User: The Lipocalin-like domain-containing protein from Flavobacterium offers a greasy loop edged with charge. What does that ask of a small helical binder? Here are the sequences.
Target: MKNFIPRIISVFFLLSSVHFYCQEKTNDCKEIYGKWKTYYMQLPFGIDSKDKSETWVFNENGTLTVDEKMSRYTLDEDCSKFTIEGDLNFFSIKITGDTLFMSKRVLPHESYIFRLKRN
Starting binder: PSERVERLRRLADELREDPTPKNAKRANKAVYDYLRDDRQDLSPEAIQAIRAIAKLVREFKRRQRRRQ

Advisor: It asks for two chemistries side by side. The target's Leu43, Pro44, Phe45 and Ile47 favor nonpolar partners, while Asp48, Lys52, Glu54, Lys69 and Lys104 around them favor matched charges or hydrogen bonds. In the starting binder, helix 2 supplies Leu35 to the greasy loop and to Tyr112, Tyr32 to Met41, Leu43, Ser49 and Lys52, and Arg36 to Leu43 and Glu54. Asn28 and Lys61 meet Asp48, and helix 3 sets Ile47, Ile50 and Arg51 against Phe45. All structures and outcomes here are computed from models and interface scores; none is measured.

User: Does putting lysine in place of Asn28, isoleucine in place of Val31 and isoleucine in place of Leu35 leave binding unchanged?

Advisor: No, predicted binding goes down, by a large margin, so the working design stays as it was. Asn28 hydrogen-bonds to the backbone of the target's Asp48, Val31 touches the target's Ile47, and Leu35 covers Leu43, Pro44, Phe45, Ile47 and Tyr112. The mutant has no reliable predicted arrangement, so its new contacts can't be read. Isoleucine is as greasy as leucine but branched differently, which may fit less well at position 35.

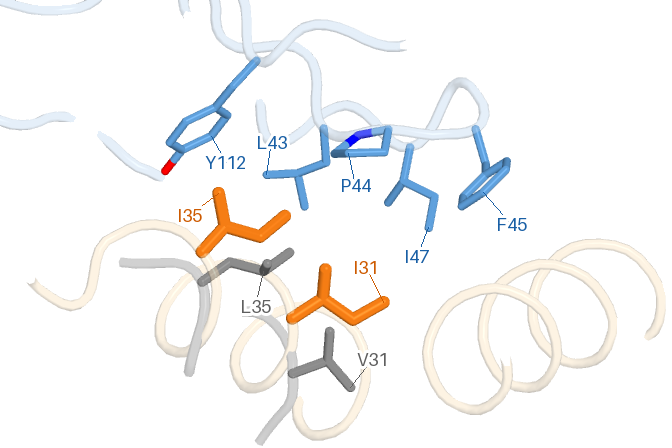
Isoleucine in place of binder Leu35 and Val31, near target Leu43, Pro44, Phe45, Ile47 and Tyr112; old side chains are gray, new ones orange and target residues blue. Each close-up shows one of several predicted models, with close polar atoms joined by dashes; the text goes by what most predictions agree on, which may be fewer bonds.

User: Does the mutant with valine in place of Tyr32, leucine in place of Ile50 and arginine in place of Lys61 weaken or strengthen the association with the target?

Advisor: It is predicted to weaken it, plainly, and none of the mutations is kept. Val32 retains Leu43 but loses Tyr32's contacts with Met41, Ser49 and Lys52. Leu50 still rests on Phe45. Lys61 has a salt bridge with the target's Asp48, and Arg61 has only a marginal contact there. Losing that charge pairing may contribute, though the three mutations can't be separated.

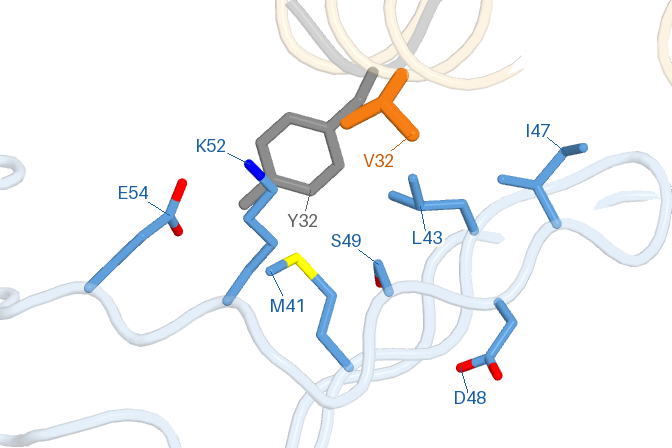
Valine in place of binder Tyr32, near target Met41, Leu43, Ser49 and Lys52.

User: Statement: glutamine in place of both Asn28 and Leu35, with phenylalanine in place of Leu42, would impair recognition of the target. True?

Advisor: True, recognition is expected to be strongly impaired, and the working design stands. Gln35 keeps its backbone hydrogen bond and its contact with Tyr112, and its side chain gains a hydrogen bond to Pro44's backbone. It gives up Leu43, Phe45 and Ile47, however. Gln28 nearly loses Asp48, while Phe42 keeps Leu42's contact with Val106 and adds Phe45. A polar amide is probably a poor substitute for leucine against this greasy loop.

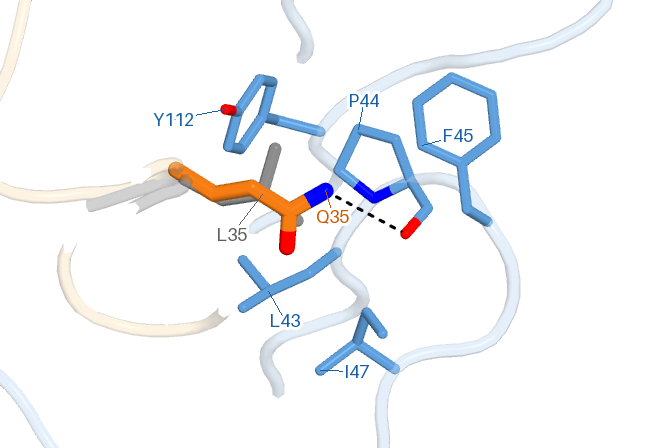
Glutamine in place of binder Leu35, near target Leu43, Pro44, Phe45, Ile47 and Tyr112.

User: Tell me whether leucine in place of Asn28, Tyr32 and Ala54, together with lysine in place of Leu35, affects how the binder binds the target.

Advisor: It seems to: predicted binding weakens greatly, and the mutant is dropped. The model finds no dependable placement for it. At stake are Asn28's hydrogen bond to Asp48, Tyr32's contacts around Leu43, Leu35's broad greasy contact and Ala54's slight approach to Phe45 and Ile47. Lysine at position 35 would bring a charge to a nonpolar surface, a likely penalty that the added leucines do not visibly offset.

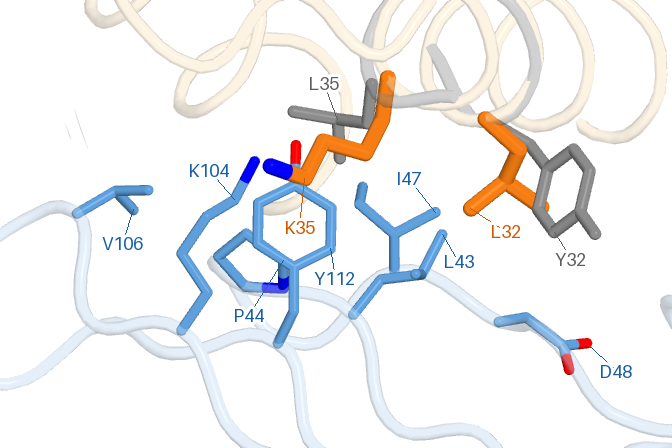
Leucine in place of binder Tyr32 and lysine in place of Leu35, laid onto the earlier pose near target Leu43, Pro44, Ile47 and Tyr112.

User: If leucine replaced Asn28, tryptophan Tyr32, lysine Arg36 and glutamate Asp37, would binding to the target suffer?

Advisor: Yes, binding is predicted to suffer badly, so nothing carries forward. Leu28 swaps the hydrogen bond to Asp48 for contact with the target's Ile47. Trp32 keeps Met41 and Leu43 but loses Ser49 and Lys52. Lys36 keeps Arg36's salt bridge with Glu54 but loses Leu43 and the backbone hydrogen bond to Lys69; Glu37, like Asp37, stays marginal near Lys69. The binder also shifts, bringing its Arg39 close to Lys69, where like charges may repel.

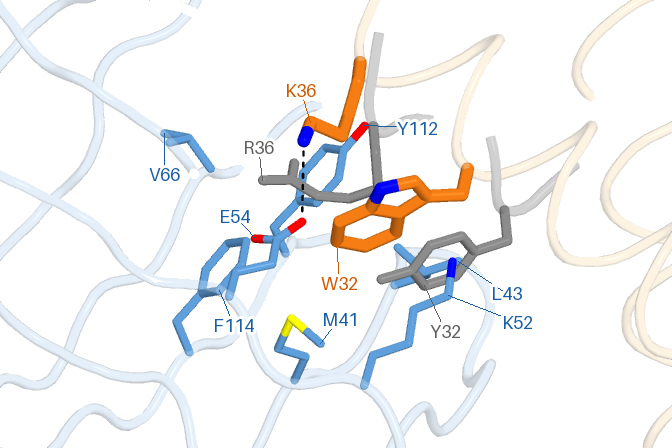
Tryptophan in place of binder Tyr32 and lysine in place of Arg36, near target Met41, Leu43, Lys52 and Glu54.

User: Does the combination of lysine in place of Asn28, alanine in place of Asp38 and asparagine in place of Ile50 compromise binding relative to the working design?

Advisor: Yes, the prediction is that it compromises it severely, and the working design is unchanged. Lys28 turns the hydrogen bond at Asp48 into a salt bridge, and Ala38 gains a backbone hydrogen bond to Lys104 where Asp38 only skirted Lys69. Asn50 still touches Phe45. Yet the binder shifts, and Leu35 loses the target's Ile47 while Arg36 loses Leu43. Polar asparagine is probably a poorer partner for Phe45 than isoleucine.

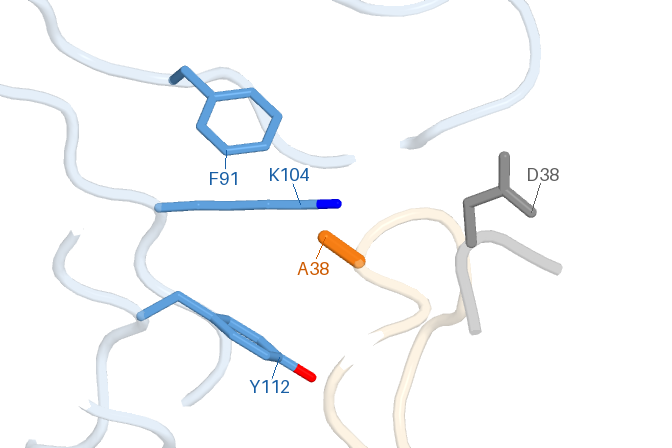
Alanine in place of binder Asp38, with the old binder laid onto the new pose, near target Phe91, Lys104 and Tyr112.

User: Does lysine in place of Asn28, valine in place of Tyr32, asparagine in place of Asp41 and alanine in place of Arg67 leave binding unchanged?

Advisor: Yes, roughly unchanged by prediction; with no gain, these mutations are not carried forward. Lys28 keeps the hydrogen bond to Asp48's backbone. Val32 holds Leu43 and Ser49 but loses Met41 and Lys52. Positions 41 and 67 have no steady contact before or after. Arg36 loses Leu43, while Arg39 gains a salt bridge with Glu54, a backbone hydrogen bond to Lys104 and contact with Tyr112. Those gains may balance the losses.

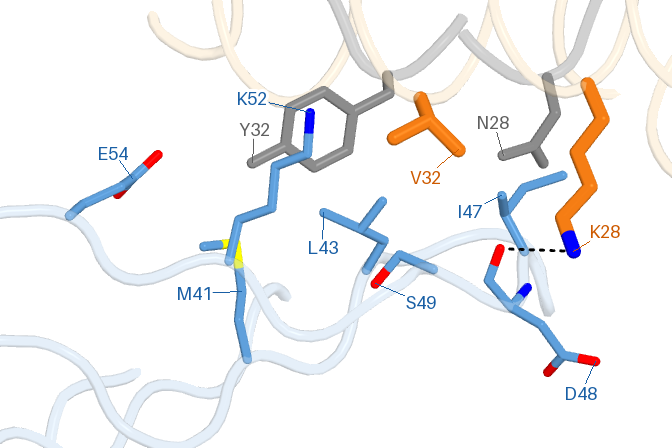
Valine in place of binder Tyr32 and lysine in place of Asn28, near target Met41, Leu43, Asp48, Ser49 and Lys52.

User: Does the mutant with leucine in place of Arg36, glycine in place of Gln40 and asparagine in place of Asp41 weaken or strengthen the association?

Advisor: It is predicted to strengthen it, plainly, and all three mutations enter the working design. Leu36 keeps Leu43 and gains Met41, giving up Arg36's salt bridge with Glu54 and backbone hydrogen bond to Lys69. Arg39 now pairs with Glu54 and hydrogen-bonds to Lys104 through its backbone. Gly40 gains a backbone hydrogen bond to Tyr112, and Asn41's side chain gains hydrogen bonds to the backbones of Gly86 and Leu88; the old residues had no steady contact. Perhaps leucine suits the greasy patch while Arg39 supplies the charge, but the credit can't be divided.

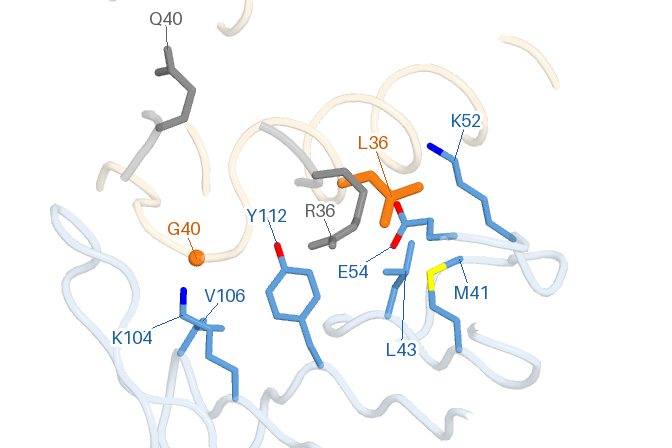
Leucine in place of binder Arg36 and glycine in place of Gln40, near target Met41, Leu43, Glu54 and Tyr112.

User: Statement: aspartate in place of Tyr32, arginine in place of Leu35 and serine in place of Leu42 would impair recognition of the target. True?

Advisor: True, with a large predicted loss; the working design stays. Tyr32 there touches Leu43 and Ser49 and hydrogen-bonds to Lys50's backbone; Asp32 trades these for a salt bridge with Lys52. Arg35 pairs with Glu54 and keeps Tyr112, but leaves the greasy loop and sits near like-charged Lys52. Ser42 loses Phe45, and the whole binder shifts. The new charge pairs probably don't repay the lost nonpolar contact.

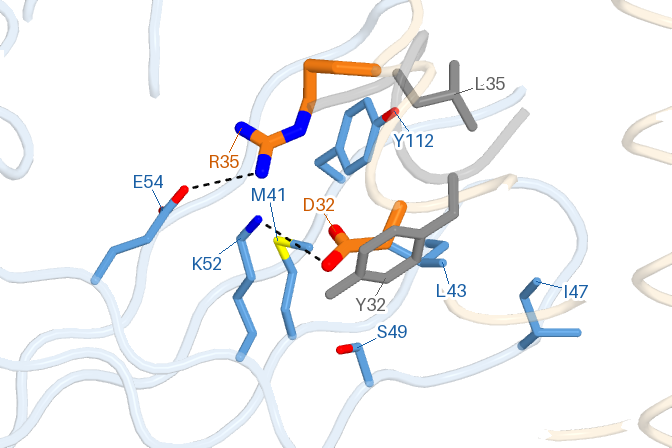
Arginine in place of binder Leu35 and aspartate in place of Tyr32, near target Leu43, Lys52, Glu54 and Tyr112.

User: Tell me whether threonine in place of Leu36, isoleucine in place of Arg39, glutamate in place of Arg51 and alanine in place of Val57 affects binding.

Advisor: It seems to: predicted binding weakens greatly, and the mutant is set aside. Thr36 keeps Leu43 and adds Lys52 but loses Met41. Ile39 reaches Phe91, Tyr112 and Phe114 and keeps the backbone hydrogen bond to Lys104, yet it cannot replace Arg39's salt bridge with Glu54, a likely cost. Glu51 still touches Phe45, and Ala57 loses a faint contact with Asp48. The hydrogen bonds of Asn28 and Asn41 disappear too.

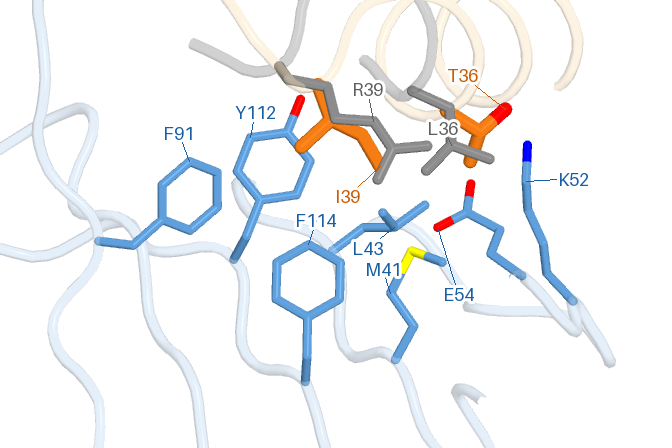
Isoleucine in place of binder Arg39 and threonine in place of Leu36, near target Met41, Leu43, Glu54, Phe91 and Phe114.

User: If tyrosine replaced Asn28, phenylalanine Leu35, glycine Arg39 and lysine Arg58, would binding suffer?

Advisor: Yes, a large loss is predicted, and the working design is kept. The mutant's pose is too uncertain to read. The residues replaced include Asn28 at Asp48, Leu35 across the greasy loop, and Arg39 at Glu54 and Lys104; Arg58 only grazes Phe45. Glycine has no side chain to pair with Glu54, which may be part of the problem.

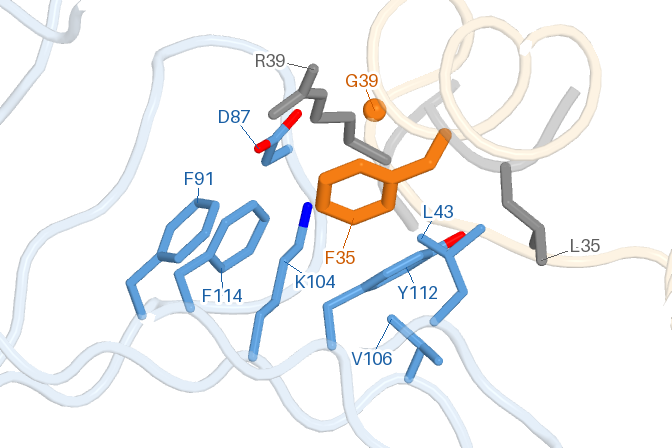
Phenylalanine in place of binder Leu35 and glycine in place of Arg39, near target Leu43, Asp87, Lys104 and Tyr112.

User: Does alanine in place of Leu35, glutamate in place of Arg39 and Ala54, and glycine in place of Asn41 compromise binding relative to the working design?

Advisor: Yes, severely, according to the prediction, so none is adopted. Again no trustworthy pose emerges. The mutations remove Leu35's wide contact, Arg39's salt bridge and Asn41's hydrogen bonds to Gly86 and Leu88, and alter Ala54, which lies loosely by Phe45 and Ile47. Glutamate at position 39 would probably repel the target's Glu54, where arginine attracts it.

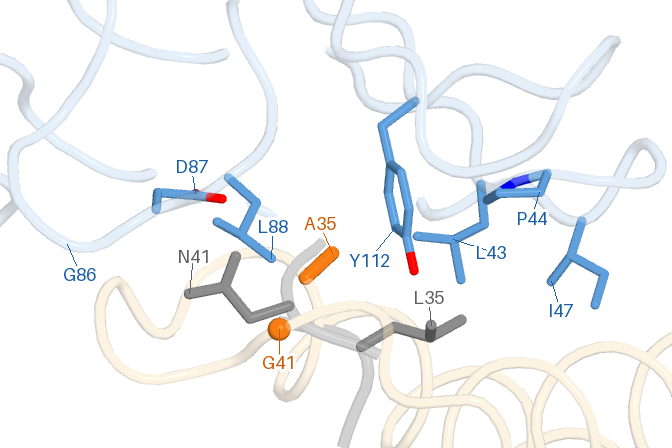
Alanine in place of binder Leu35 and glycine in place of Asn41, near target Leu43, Pro44, Gly86, Leu88 and Tyr112.

User: Does arginine in place of Asp13, lysine in place of Asn28 and leucine in place of Ile50 leave binding unchanged?

Advisor: No, predicted binding goes down sharply, and the working design remains. Lys28 forms a salt bridge with Asp48 in place of Asn28's hydrogen bond, Leu50 keeps Phe45, and position 13 touches nothing before or after. Elsewhere, Leu35 loses the target's Ile47, Leu36 loses Leu43 and Asn41 loses Gly86, while Ala54 gains Ile47. These contacts don't fully explain so large a drop.

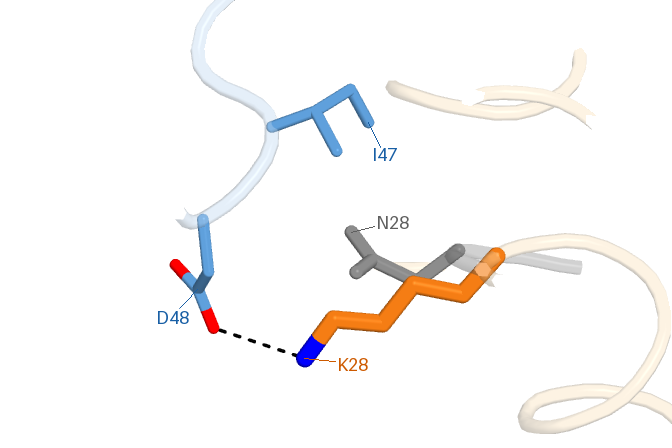
Lysine in place of binder Asn28, near target Ile47 and Asp48.

User: Does the mutant with asparagine in place of Arg39, leucine in place of Ala54 and tyrosine in place of Lys61 weaken or strengthen the association?

Advisor: It is predicted to weaken it greatly, and no mutation is retained. Asn39 has only faint contact with Asp87 and Lys104, and Tyr61 loses Asp48. Leu54 does settle against Phe45 and Ile47, but Asn28 loses Asp48, Val31 loses Ile47 and Leu35 loses Pro44. Replacing two charged residues with neutral ones removes two salt bridges, a plausible reason for the decline.

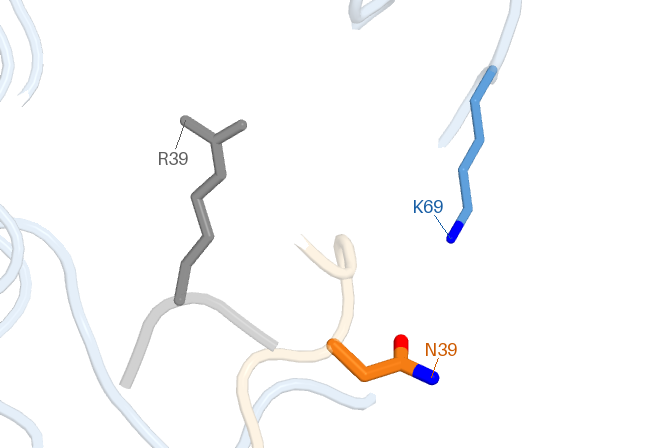
Asparagine in place of binder Arg39, with the old binder laid onto the new pose, near target Lys69.

User: Statement: lysine in place of Gly40 and Arg51, with glutamine in place of Asn41, would impair recognition. True?

Advisor: True, a plain impairment is predicted, and the working design holds. Lys40 touches Ile84 and Asp87 but loses Gly40's backbone hydrogen bond to Tyr112. Gln41 only brushes Gly86, where Asn41 hydrogen-bonds to Gly86 and Leu88. Lys51 keeps Phe45. Tyr32 gains Ile47 and Arg39 gains Phe114, but Asn28 loses Asp48. Glutamine carries the same amide on a longer chain, so size may matter at position 41.

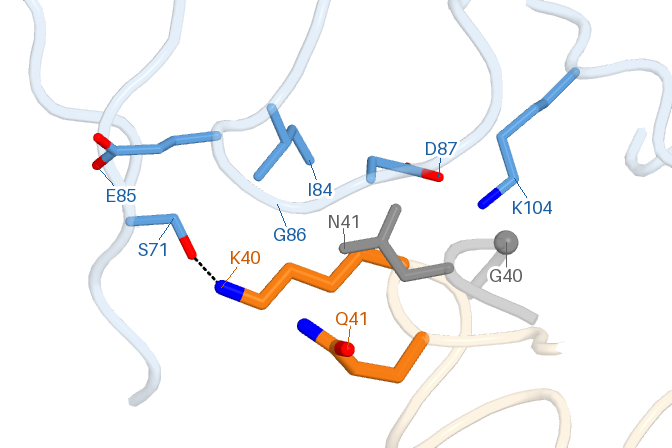
Lysine in place of binder Gly40 and glutamine in place of Asn41, with the old binder laid onto the new pose, near target Ile84, Gly86 and Asp87.

User: Tell me whether lysine in place of Asn28, valine in place of Tyr32, glycine in place of Ala54 and proline in place of Arg58 affects binding.

Advisor: It seems to: a large weakening is predicted, and the mutant goes no further. Lys28 loses Asp48, Val32 keeps only Leu43, and Gly54 and Pro58 lose the faint contacts of Ala54 and Arg58. The binder shifts; Asp33 gains a salt bridge with Lys52 and Phe60 gains Ile47, but Lys61 loses Asp48 and Asn41 loses Gly86. Glycine and proline both tend to destabilize helices, so helix 3 may suffer.

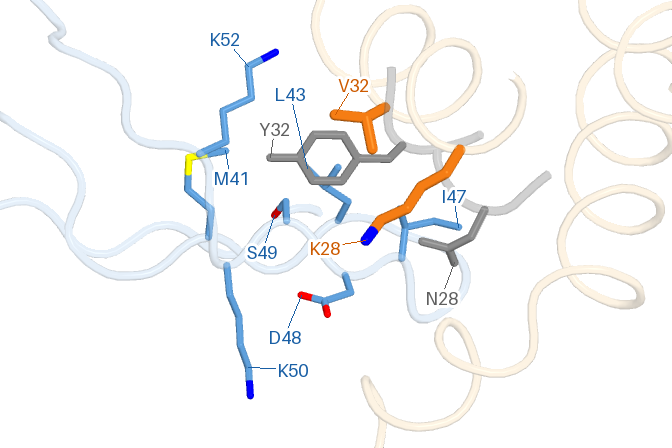
Valine in place of binder Tyr32 and lysine in place of Asn28, near target Leu43, Asp48, Ser49 and Lys50.

User: If tyrosine replaced Leu36, glycine Asp37 and alanine Ile50, would binding suffer?

Advisor: Yes, badly, by prediction, and the working design is untouched. Tyr36 keeps Met41 and gains Lys52 and a hydrogen bond with Glu54, but loses Leu43. Gly37 loses a slight contact with Lys69. Ala50 still meets Phe45, though its smaller side chain probably offers less nonpolar surface. Asn28 also loses Asp48, Leu35 loses contact with Tyr112, and Asn41 loses Gly86.

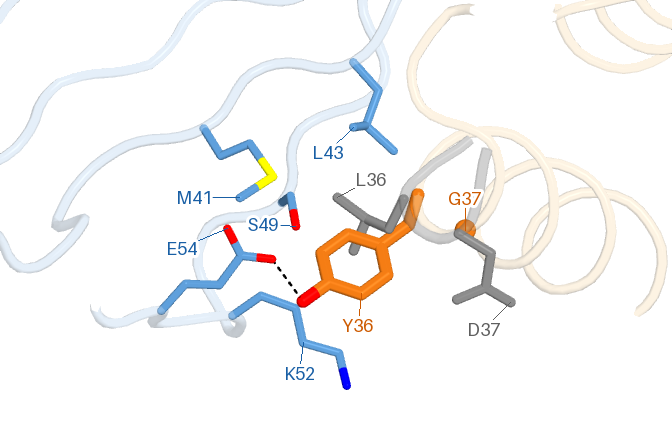
Tyrosine in place of binder Leu36 and glycine in place of Asp37, near target Met41, Leu43, Lys52 and Glu54.

User: Does isoleucine in place of Val31, arginine in place of Leu36, asparagine in place of Leu42 and lysine in place of Arg51 compromise binding relative to the working design?

Advisor: Yes, the predicted loss is large, and all four mutations are left out. No pose is clear enough to interpret. In the working design, Val31 touches Ile47, Leu36 touches Met41 and Leu43, and Leu42 and Arg51 touch Phe45. Swapping two leucines for charged and polar residues probably suits these greasy neighbors poorly.

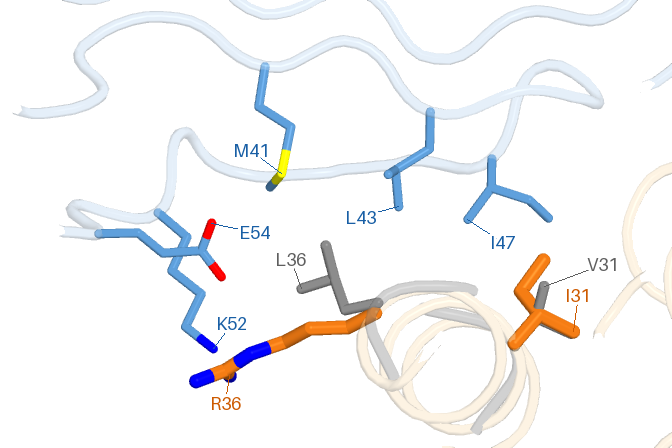
Arginine in place of binder Leu36 and isoleucine in place of Val31, laid onto the earlier pose near target Met41, Leu43, Ile47 and Glu54.

User: Does valine in place of Tyr32, leucine in place of Ile50, lysine in place of Arg58 and alanine in place of Arg67 leave binding unchanged?

Advisor: No, predicted binding goes up, plainly, and all four mutations join the working design. Val32 keeps Leu43 and Ser49 and gains Ile47 and Lys52, losing Tyr32's hydrogen bond to Lys50. Leu50 keeps Phe45, Lys58 gains a hydrogen bond to Phe45's backbone, and position 67 stays clear of the target. Asp33 also gains a salt bridge with Lys52, and Asp37 a backbone hydrogen bond to Lys69, while Leu35 loses Ile47 and Leu42 loses Phe45. Compact, nonpolar valine may suit Leu43 and Ile47 in this setting, but the four effects remain unseparated.

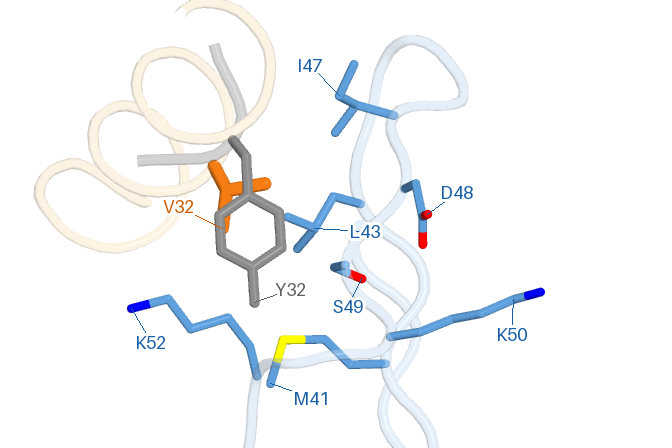
Valine in place of binder Tyr32, near target Leu43, Ile47, Ser49, Lys50 and Lys52.

User: Which design is best overall, then?

Advisor: This last one is. It differs from the start by valine at 32, leucine at 36 and 50, glycine at 40, asparagine at 41, lysine at 58 and alanine at 67.
Final binder: PSERVERLRRLADELREDPTPKNAKRANKAVVDYLLDDRGNLSPEAIQALRAIAKLVKEFKRRQRRAQ

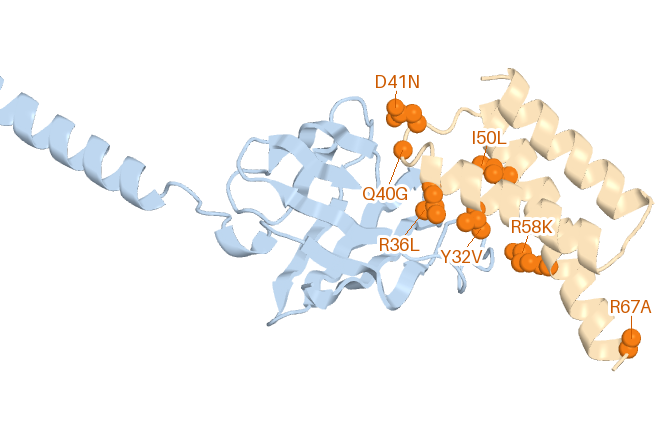
The whole final complex, with the target pale blue, the binder pale orange and the side chains that differ from the start as orange spheres.

User: So what does this target want from a binder?

Advisor: The predictions favor a nonpolar center with charge and hydrogen bonds around it. Leucine at 35 is the steadiest feature: isoleucine, phenylalanine, alanine, glutamine, lysine and arginine all appear only in much weaker mutants, though always alongside other mutations. Leucine is also favored at 36, facing Met41 and Leu43, and a greasy residue at 50, facing Phe45. Valine at 32 depends on its company, as it appears in better, equal and worse mutants.

Around that center, the predictions favor arginine at 39 for Glu54, lysine at 61 for Asp48, and asparagine at 41 for the backbones of Gly86 and Leu88. Glycine at 40 goes with a backbone hydrogen bond to Tyr112. Asparagine at 28 serves Asp48; lysine can also reach it, with mixed results.

What to avoid, on this evidence, is charge or a polar amide at 35, lost charge at 39 or 61, and glycine or proline within helix 3. Since every mutant combines several mutations, these remain preferences to test one at a time.